A phenylalanine on a loop is the landmark of this site on a DUF1934 domain-containing protein from Oscillospiraceae. The binder is a nanobody, numbered sequentially along its chain rather than by an antibody scheme. All structures and binding outcomes here come from computation, not measurement.

Target sequence: MEKQVFINIEGSHSGPEDSYSSQTNTQGVLRLLENGYELSYEEPDDELKGCVTTLLIEDGGLVTMTRDGAYTTQMVMERGQRHVCHYATPFGDMLLGIFAKKVESSVTEDGGELLLHYTIDVNADLASSNELKITVSGQ

Starting nanobody: QVQLAESGGGLVQPGGSLRLSCSASGGSFSSMAFGWYRQAPGKQRELVASIIGYRNPKTNYADSVKGRFTISRDNVEKRVYLEMNNLKPEDTAVYYCNALYNFKYYWGQGTQVTVSS

Predicted starting complex, target first:
């Protein structure tokens, strides 16, 4: 139904001229839903204290990433489809085009992996390539 | 993770100029958007300038600094600048570099700018 979990987040981000990889460990809550799973965690960075990230992992292969804090974003990832995310920031409103090359989940109530490969354009300009591996395990 | 380092603050007379610099490590600079915030004693932190985008960046400015401040990015040196001209006593504040990267915001430790005669 609902359980506390360990979460490992491995990320790779490629911009036009550089790239960066990272790994983060945190804790969160995994919830069983009628049509999938919900994973939520508080961002561990001091700068993002109180910001909660929620991943809605649907059985049909749709993943929605919502970040609720000072600013709310909602990113929809569906393999082979481009979704537009309206991202309001203090820096200005942005239209993000999210194109997912890979959306794969083995997540169950016992944990598992979520693999996301996607690109982002900003107002149809400046694409980044992102790979995100999220591993969920029991406490 | 991402760490930001500001420099270029100091003491300057009214009408003077300063150039603030911000460098970033622990992430992909080309994928970051940036802002400069300031906080004067007893006041809320406020955004004074921002820059979104890499090849065709879009900038935005607070009304109080338009025409006097210029934000820019140097993608070769991987720095963001705030050129501050015609400085006024009300510009006195701690200035913070802020980066948006991978849907997260990162803050520098700040640099003091003091405008007094």
């Amino acid at each position: 139904m609902e359980k506390q979990v360990f979460i490992n987040i491995e990320g790779s981000h490629s911009g036009p001229e550089d790239s960066y990889s990272s790994q983060t460990n945190t804790q969160g809550v995994l919830r069983l839903l009628e049509n999938g799973y919900e994973l939520s965690y508080e961002e561990p960075d001091d700068e993002l204290k109180g910001c909660v990230t929620t991943l809605l992992i649907e059985d049909g292969g749709l993943v929605t990433m919502t970040r609720d804090g000072a600013y709310t974003t909602q990113m929809v990832m569906e393999r082979g489809q481009r979704h537009v995310c309206h991202y309001a920031t203090p820096f200005g409103d942005m239209l993000l085009g999210i194109f997912a090359k890979k959306v794969e989940s083995s997540v169950t109530e016992d944990g598992g992996e979520l693999l996301l490969h996607y690109t982002i354009d900003v107002n149809a300009d400046l694409a980044s390539s992102n790979e995100l591996k999220i591993t969920v395990s029991g406490q | 993770q991402v760490q930001l380092a500001e420099s270029g603050g100091g003491l300057v007379q009214p009408g003077g100029s300063l150039r603030l610099s911000c460098s970033a490590s622990g992430g992909s600079f080309s994928s970051m958007a940036f802002g400069w915030y300031r906080q004067a004693p007893g006041k809320q932190r406020e955004l004074v300038a921002s820059i979104i985008g890499y090849r065709n960046p879009k900038t935005n400015y607070a009304d109080s600094v338009k025409g006097r401040f210029t934000i820019s990015r140097d993608n070769v040196e991987k720095r963001v600048y705030l050129e501050m001209n015609n400085l006024k006593p009300e510009d006195t504040a701690v200035y913070y570099c802020n980066a948006l990267y991978n849907f997260k915001y990162y803050w520098g430790q700040g640099t003091q700018v003091t405008v007094s005669s």

At the outset, target Phe91 is surrounded by nanobody residues including Ala33, Ile52, Asn98 and Leu100. CDR1 hydrogen-bonds to target Asp18, while CDR3 rests Phe103 against a hydrophobic patch on the target's strands. Each variant is built on the running best, initially this design, and compared with it.

## Positions 27 and 31

Are Gly27Ser and Ser31Asp together a predicted gain, loss or wash? A large loss. In CDR1, Gly27 only grazes target Tyr20, and Ser31 skims target Ser14, Gly15 and Ser128. The variant has no reliable modelled placement. Lost backbone freedom or a new charge near the acidic target Glu17 and Asp18 could be responsible, but their effects cannot be separated.

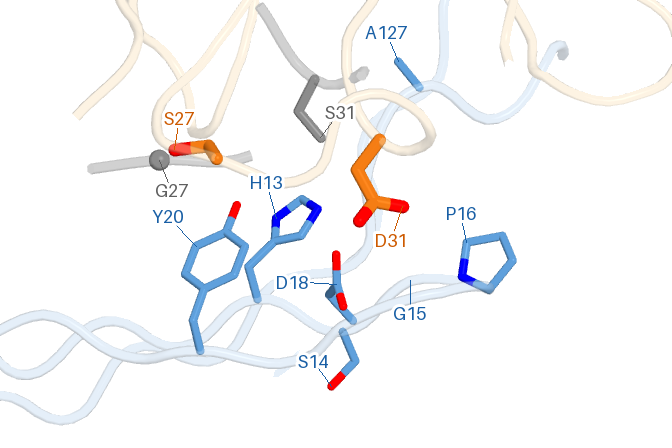
Ser31Asp and Gly27Ser near target Gly15, Asp18 and Tyr20, with old side chains gray, new ones orange and target residues blue. Each close-up shows one of several predicted models, with close polar atoms joined by dashes; some don't hold up in repeat predictions, and the text doesn't count them.

## Position 105

Does Tyr105Phe weaken predicted binding? No, it looks about the same, and the starting design stays. Without its hydroxyl, this CDR3 ring keeps target Tyr71 and trades target Phe91 for Thr89 and Pro90. Nanobody Tyr54 loses a hydrogen bond to target Glu17. Either ring seems adequate on this largely nonpolar surface.

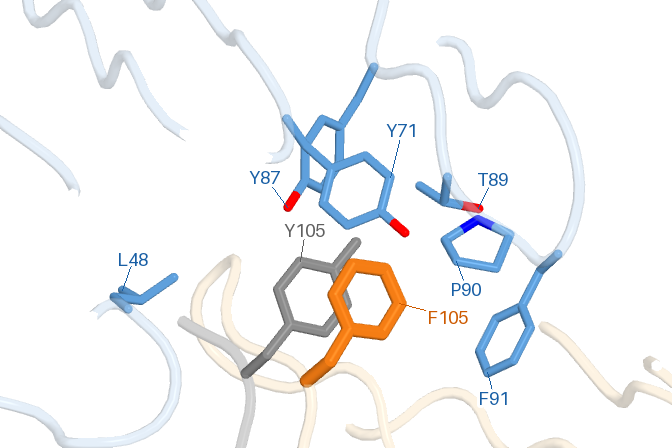
Tyr105Phe beside target Tyr71, Thr89, Pro90 and Phe91.

## Positions 31 and 103

How do Ser31Leu and Phe103Trp alter modelled recognition of the target? Recognition improves, and both are carried forward in the running best. Leu31 nestles against target Pro16, Leu126 and Ser128, where serine made little contact. In CDR3, Trp103 retains phenylalanine's contacts with target Met75, Tyr87, Leu96 and Ile120 and also reaches Thr73.

Nanobody Phe29 and Ser30 give up hydrogen bonds to target Asp18, while Ser28 gains one to the target's Glu17 backbone. Both larger side chains plausibly cover more hydrophobic surface, though neither can be credited alone.

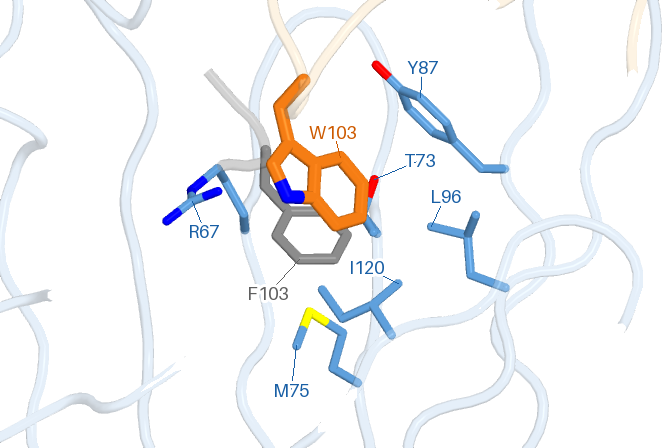
Phe103Trp among target Thr73, Met75, Tyr87, Leu96 and Ile120.

## Positions 52 and 101

Is the target expected to be bound less tightly after Ile52Val and Tyr101Asp? Yes, far less tightly. Ile52 in CDR2 lies against target Phe91, Gly92 and Met94, and Tyr101 in CDR3 hydrogen-bonds to target His13 and Asp18. No dependable complex emerges for the variant. Valine offers less nonpolar surface and aspartate may repel target Asp18, so either could contribute.

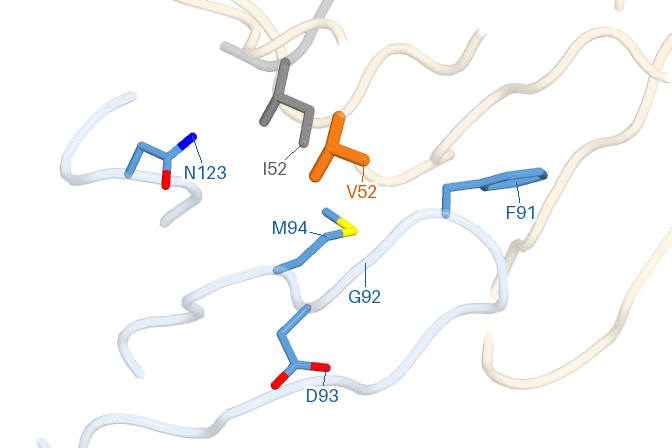
Ile52Val next to target Phe91, Gly92 and Met94.

## Positions 27 and 100

Do Gly27Gln and Leu100Pro add up to a computed gain, loss or wash? A loss. Gln27 reaches target Tyr20, where glycine only brushed Glu17 and Asp18. Pro100 in CDR3 keeps leucine's contacts with target Thr89 and Phe91 and adds Tyr87. However, the nanobody shifts, and its Ser28 lets go of target Pro16 and Glu17. Both substitutions restrict the backbone, which may outweigh the new contacts.

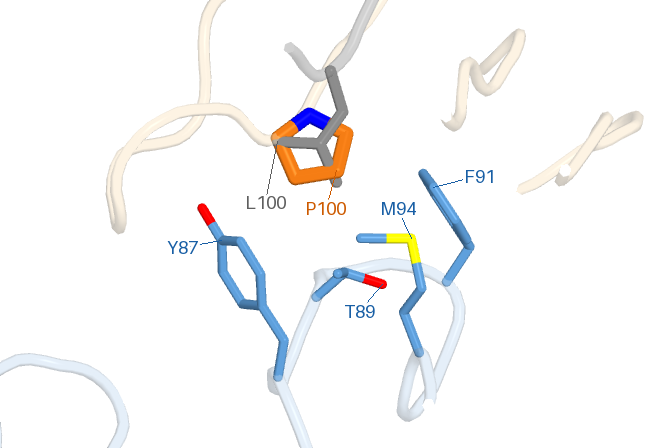
Leu100Pro near target Tyr87, Thr89 and Phe91.

## Position 28

Does Ser28Lys weaken modelled binding? Yes, severely. Ser28 in CDR1 touches target Pro16 and hydrogen-bonds to the backbone of target Glu17 and Asp18, as well as the Asp18 side chain. With lysine, the docking becomes uncertain. A positive charge might seem suited to these acidic neighbours, but the long side chain probably cannot reproduce serine's short-range bonds.

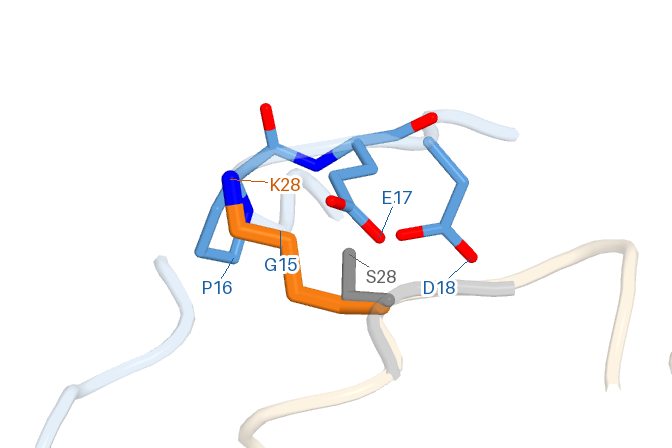
Ser28Lys, laid onto the earlier design's pose, beside target Pro16, Glu17 and Asp18.

## Positions 28 and 52

What do Ser28His and Ile52Gly do to predicted recognition? It worsens sharply, and no trustworthy arrangement is found. Histidine puts a ring where serine bonded to target Glu17 and Asp18, and glycine removes the side chain that met target Phe91 and Met94. Two separate parts of the interface change at once, so the blame cannot be divided.

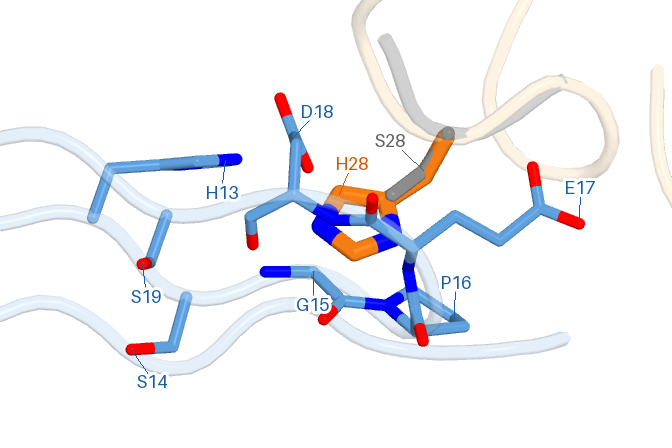
Ser28His, laid onto the earlier design's pose, near target Pro16, Glu17 and Asp18.

## Position 31

Will the modelled target be held less tightly after Leu31Tyr? Yes, less tightly. Tyrosine keeps leucine's partners, adds target His13 and Ala127, and hydrogen-bonds to the backbone of target Ala127 and Ser128. Yet nanobody Ser28 loses its contact with target Pro16 and its bonds to the Glu17 backbone and Asp18 side chain. The bulkier ring appears to gain its contacts at a neighbour's expense.

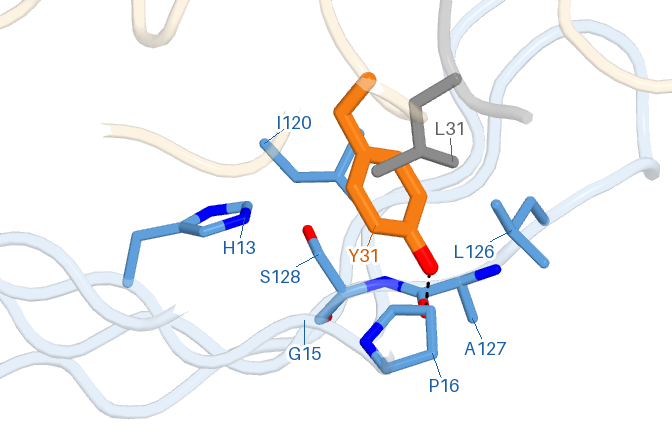
Leu31Tyr among target His13, Pro16, Leu126, Ala127 and Ser128.

## Position 52

A quick check on Ile52Arg: predicted gain, loss or wash? A loss. Arginine leaves target Phe91, Gly92 and Met94 to touch Leu95 and hydrogen-bond to the Val122 backbone. Nanobody Tyr105 and Leu47 also lose touch with target Phe91 and Pro90, respectively. A polar bond farther away seems poor compensation for uncovering this hydrophobic loop.

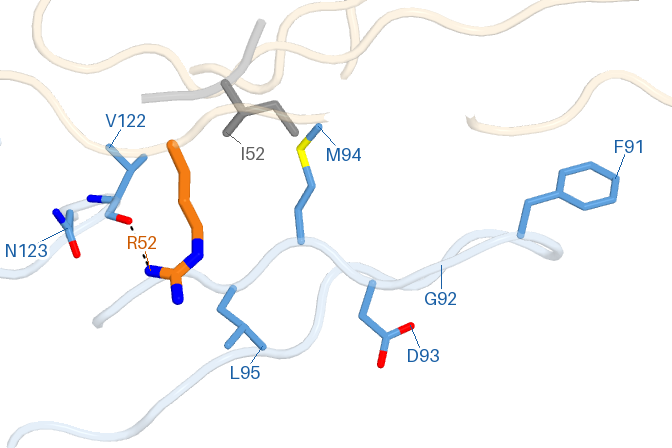
Ile52Arg with target Phe91, Met94, Leu95 and Val122.

## Position 101

Does Tyr101Leu weaken computed binding? Yes, it does. Leucine cannot make tyrosine's hydrogen bonds to target His13 and Asp18, and it settles against target Tyr20 instead. The nanobody moves, with its Phe29 and Ser30 regaining bonds to target Asp18 while Ser28 loses Glu17. The position likely needs tyrosine's combination of reach and a polar tip.

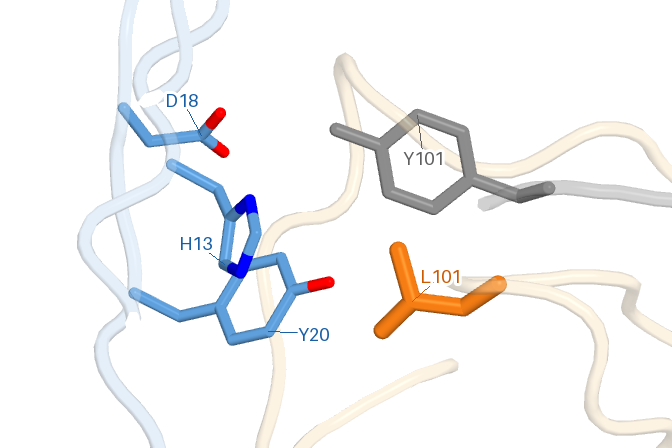
Tyr101Leu beside target His13, Asp18 and Tyr20.

## Positions 31 and 55

How is recognition expected to change with Leu31Ala and Arg55Leu? It becomes much worse, leaving the nanobody without a credible placement. Alanine is probably too short to match Leu31 against target Pro16, Leu126 and Ser128. In CDR2, leucine cannot form the salt bridge that Arg55 makes with target Asp125. Either loss, or both, could matter.

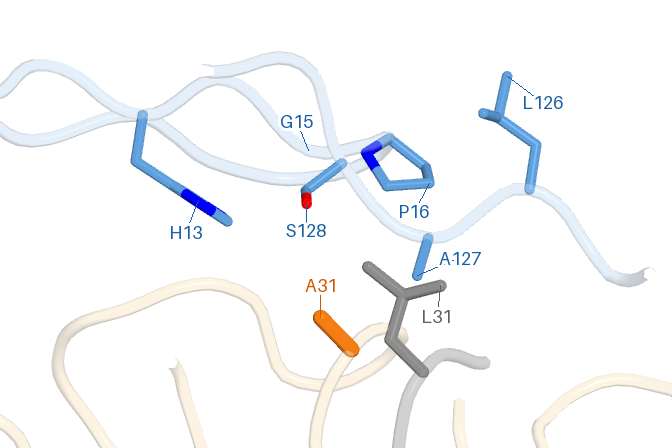
Leu31Ala near target Pro16, Leu126 and Ser128.

## Position 98

Is a looser hold on the target predicted after Asn98Trp? Yes, a far looser one. Asn98, at the base of CDR3, touches target Phe91, and the tryptophan variant yields no convincing complex. Aromatic rings often pair well, but the space around this one is already lined by nanobody side chains, so crowding is a likely cause.

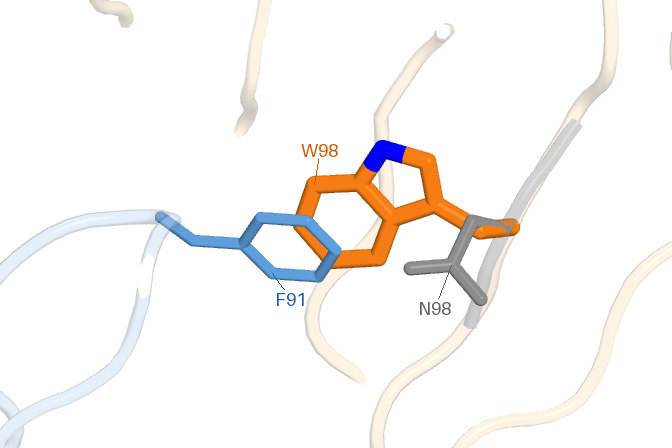
Asn98Trp, laid onto the earlier design's pose, next to target Phe91.

## Position 30

Is Ser30Thr a modelled gain, loss or wash? A loss. Serine in this CDR1 position only skirts target Pro16 and Leu126. Threonine, with its extra methyl group, makes firmer contact with Leu126, and nanobody Arg55 closes against target Asp125. These added contacts do not explain the decline.

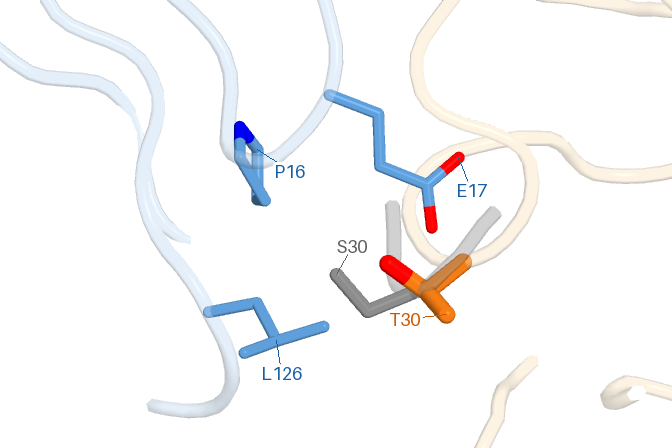
Ser30Thr near target Pro16, Glu17 and Leu126.

## Position 33

Does Ala33Ser weaken predicted binding? No, it strengthens it, and this variant becomes the running best. At the end of CDR1, serine touches target Phe91 just as alanine did, so there is evidently room for a hydroxyl. Nanobody Arg55 again closes against target Asp125, but that also happened with Ser30Thr, so the contacts leave the gain unexplained.

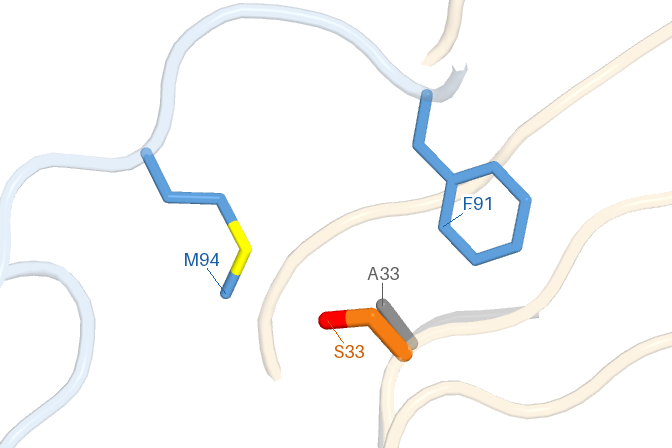
Ala33Ser beside target Phe91 and Met94.

## Positions 56 and 58

How do Asn56Lys and Lys58His affect computed recognition? It deteriorates greatly, with no well-defined binding position. Both lie in CDR2, where Asn56 has only glancing contact with target Asp125 and Lys58 has no consistent partner. Such sparse contacts cannot account for the result, though an effect on the loop's shape is possible.

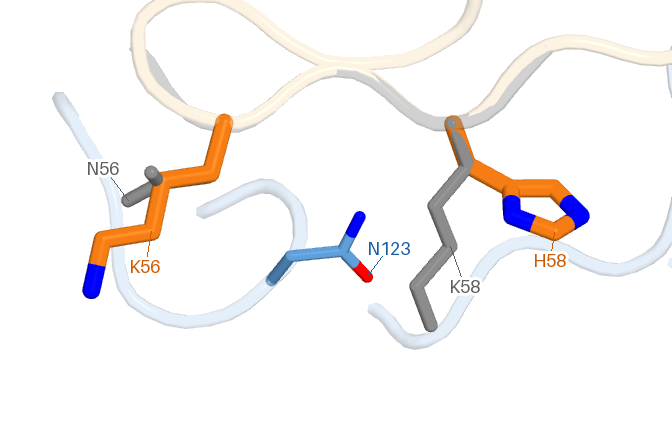
Asn56Lys and Lys58His, laid onto the earlier design's pose, with target Asn123.

## Position 33 again

Should the target be bound less tightly after Ser33Asp? Yes, the prediction is much less tightly, and the modelled docking is unreliable. Alanine and serine both fit against target Phe91. Aspartate is larger and charged, and shielding its carboxylate from water beside a nonpolar ring is probably costly.

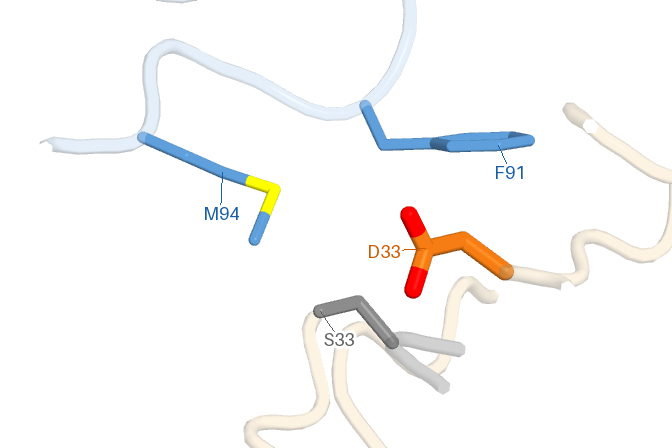
Ser33Asp beside target Phe91 and Met94.

## Position 28 again

Does Ser28Ala come out as a predicted gain, loss or wash? A large loss. Alanine touches target Asp18 and Ser19 but makes none of serine's hydrogen bonds to Glu17 and Asp18. Nanobody Leu31 slips off target Pro16 and Ala127, and new backbone bonds from nanobody Gln1 and Phe29 do not compensate. Taken with the lysine result, this suggests that small size and the hydroxyl both matter.

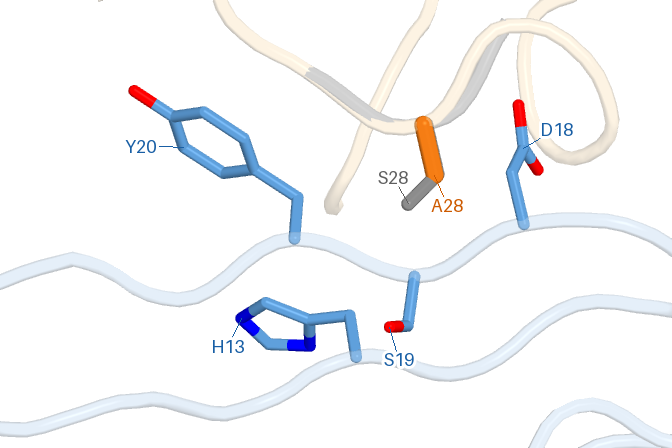
Ser28Ala, with the old binder laid onto the new pose, near target Asp18, Ser19 and Tyr20.

## Position 102

Does Asn102Asp weaken modelled binding? No, it strengthens it, and the substitution joins the running best. Like asparagine, this CDR3 aspartate rests against target His13 and hydrogen-bonds to both His13 and Tyr20. The partners are unchanged, so they do not explain the gain, but a carboxylate may accept stronger hydrogen bonds than an amide of similar size.

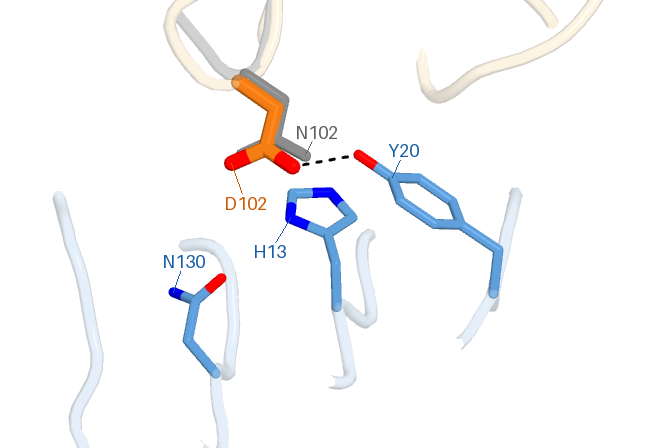
Asn102Asp with target His13, Tyr20 and Asn130.

## What the target wants

The best design overall carries Ser31Leu, Ala33Ser, Asn102Asp and Phe103Trp. It is predicted to bind far better than the start, with a confidently modelled interface.

Final nanobody: QVQLAESGGGLVQPGGSLRLSCSASGGSFSLMSFGWYRQAPGKQRELVASIIGYRNPKTNYADSVKGRFTISRDNVEKRVYLEMNNLKPEDTAVYYCNALYDWKYYWGQGTQVTVSS

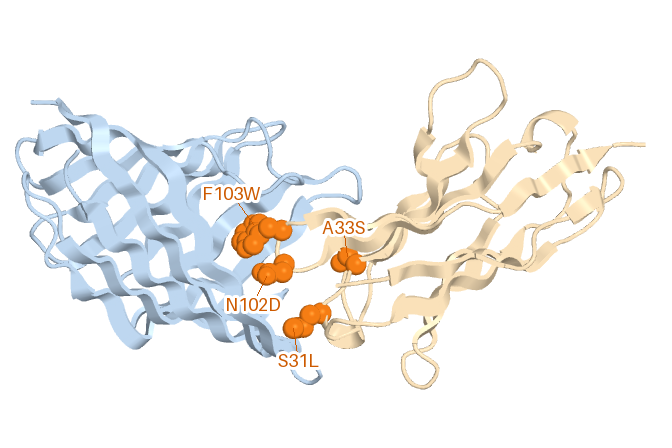
The whole final complex, with the target pale blue, the binder pale orange and side chains that differ from the start as orange spheres.

Around target Phe91, the predictions favor a close, uncharged lining: a small serine at nanobody position 33, hydrophobic Ile52 and Leu100, and compact Asn98. Either tyrosine or phenylalanine serves at 105. They also favor Leu31 against target Pro16 and Leu126 together with Trp103 on the target's Met75, Tyr87, Leu96 and Ile120 patch, a benefit seen only as a pair.

The polar part of the site appears to need precise hydrogen bonding: nanobody Ser28 to target Glu17 and Asp18, Tyr101 to His13 and Asp18, and Asp102 to His13 and Tyr20. Nanobody Arg55 adds a salt bridge to target Asp125, though its value is not tested alone.

The predictions argue against charge at nanobody positions 33 and 52, a bulky ring at 31 or 98, threonine at 30, and removing the hydroxyl at 28 or 101. They give little reason to chase extra contacts, especially ones that pull nanobody Ser28 away from its partners.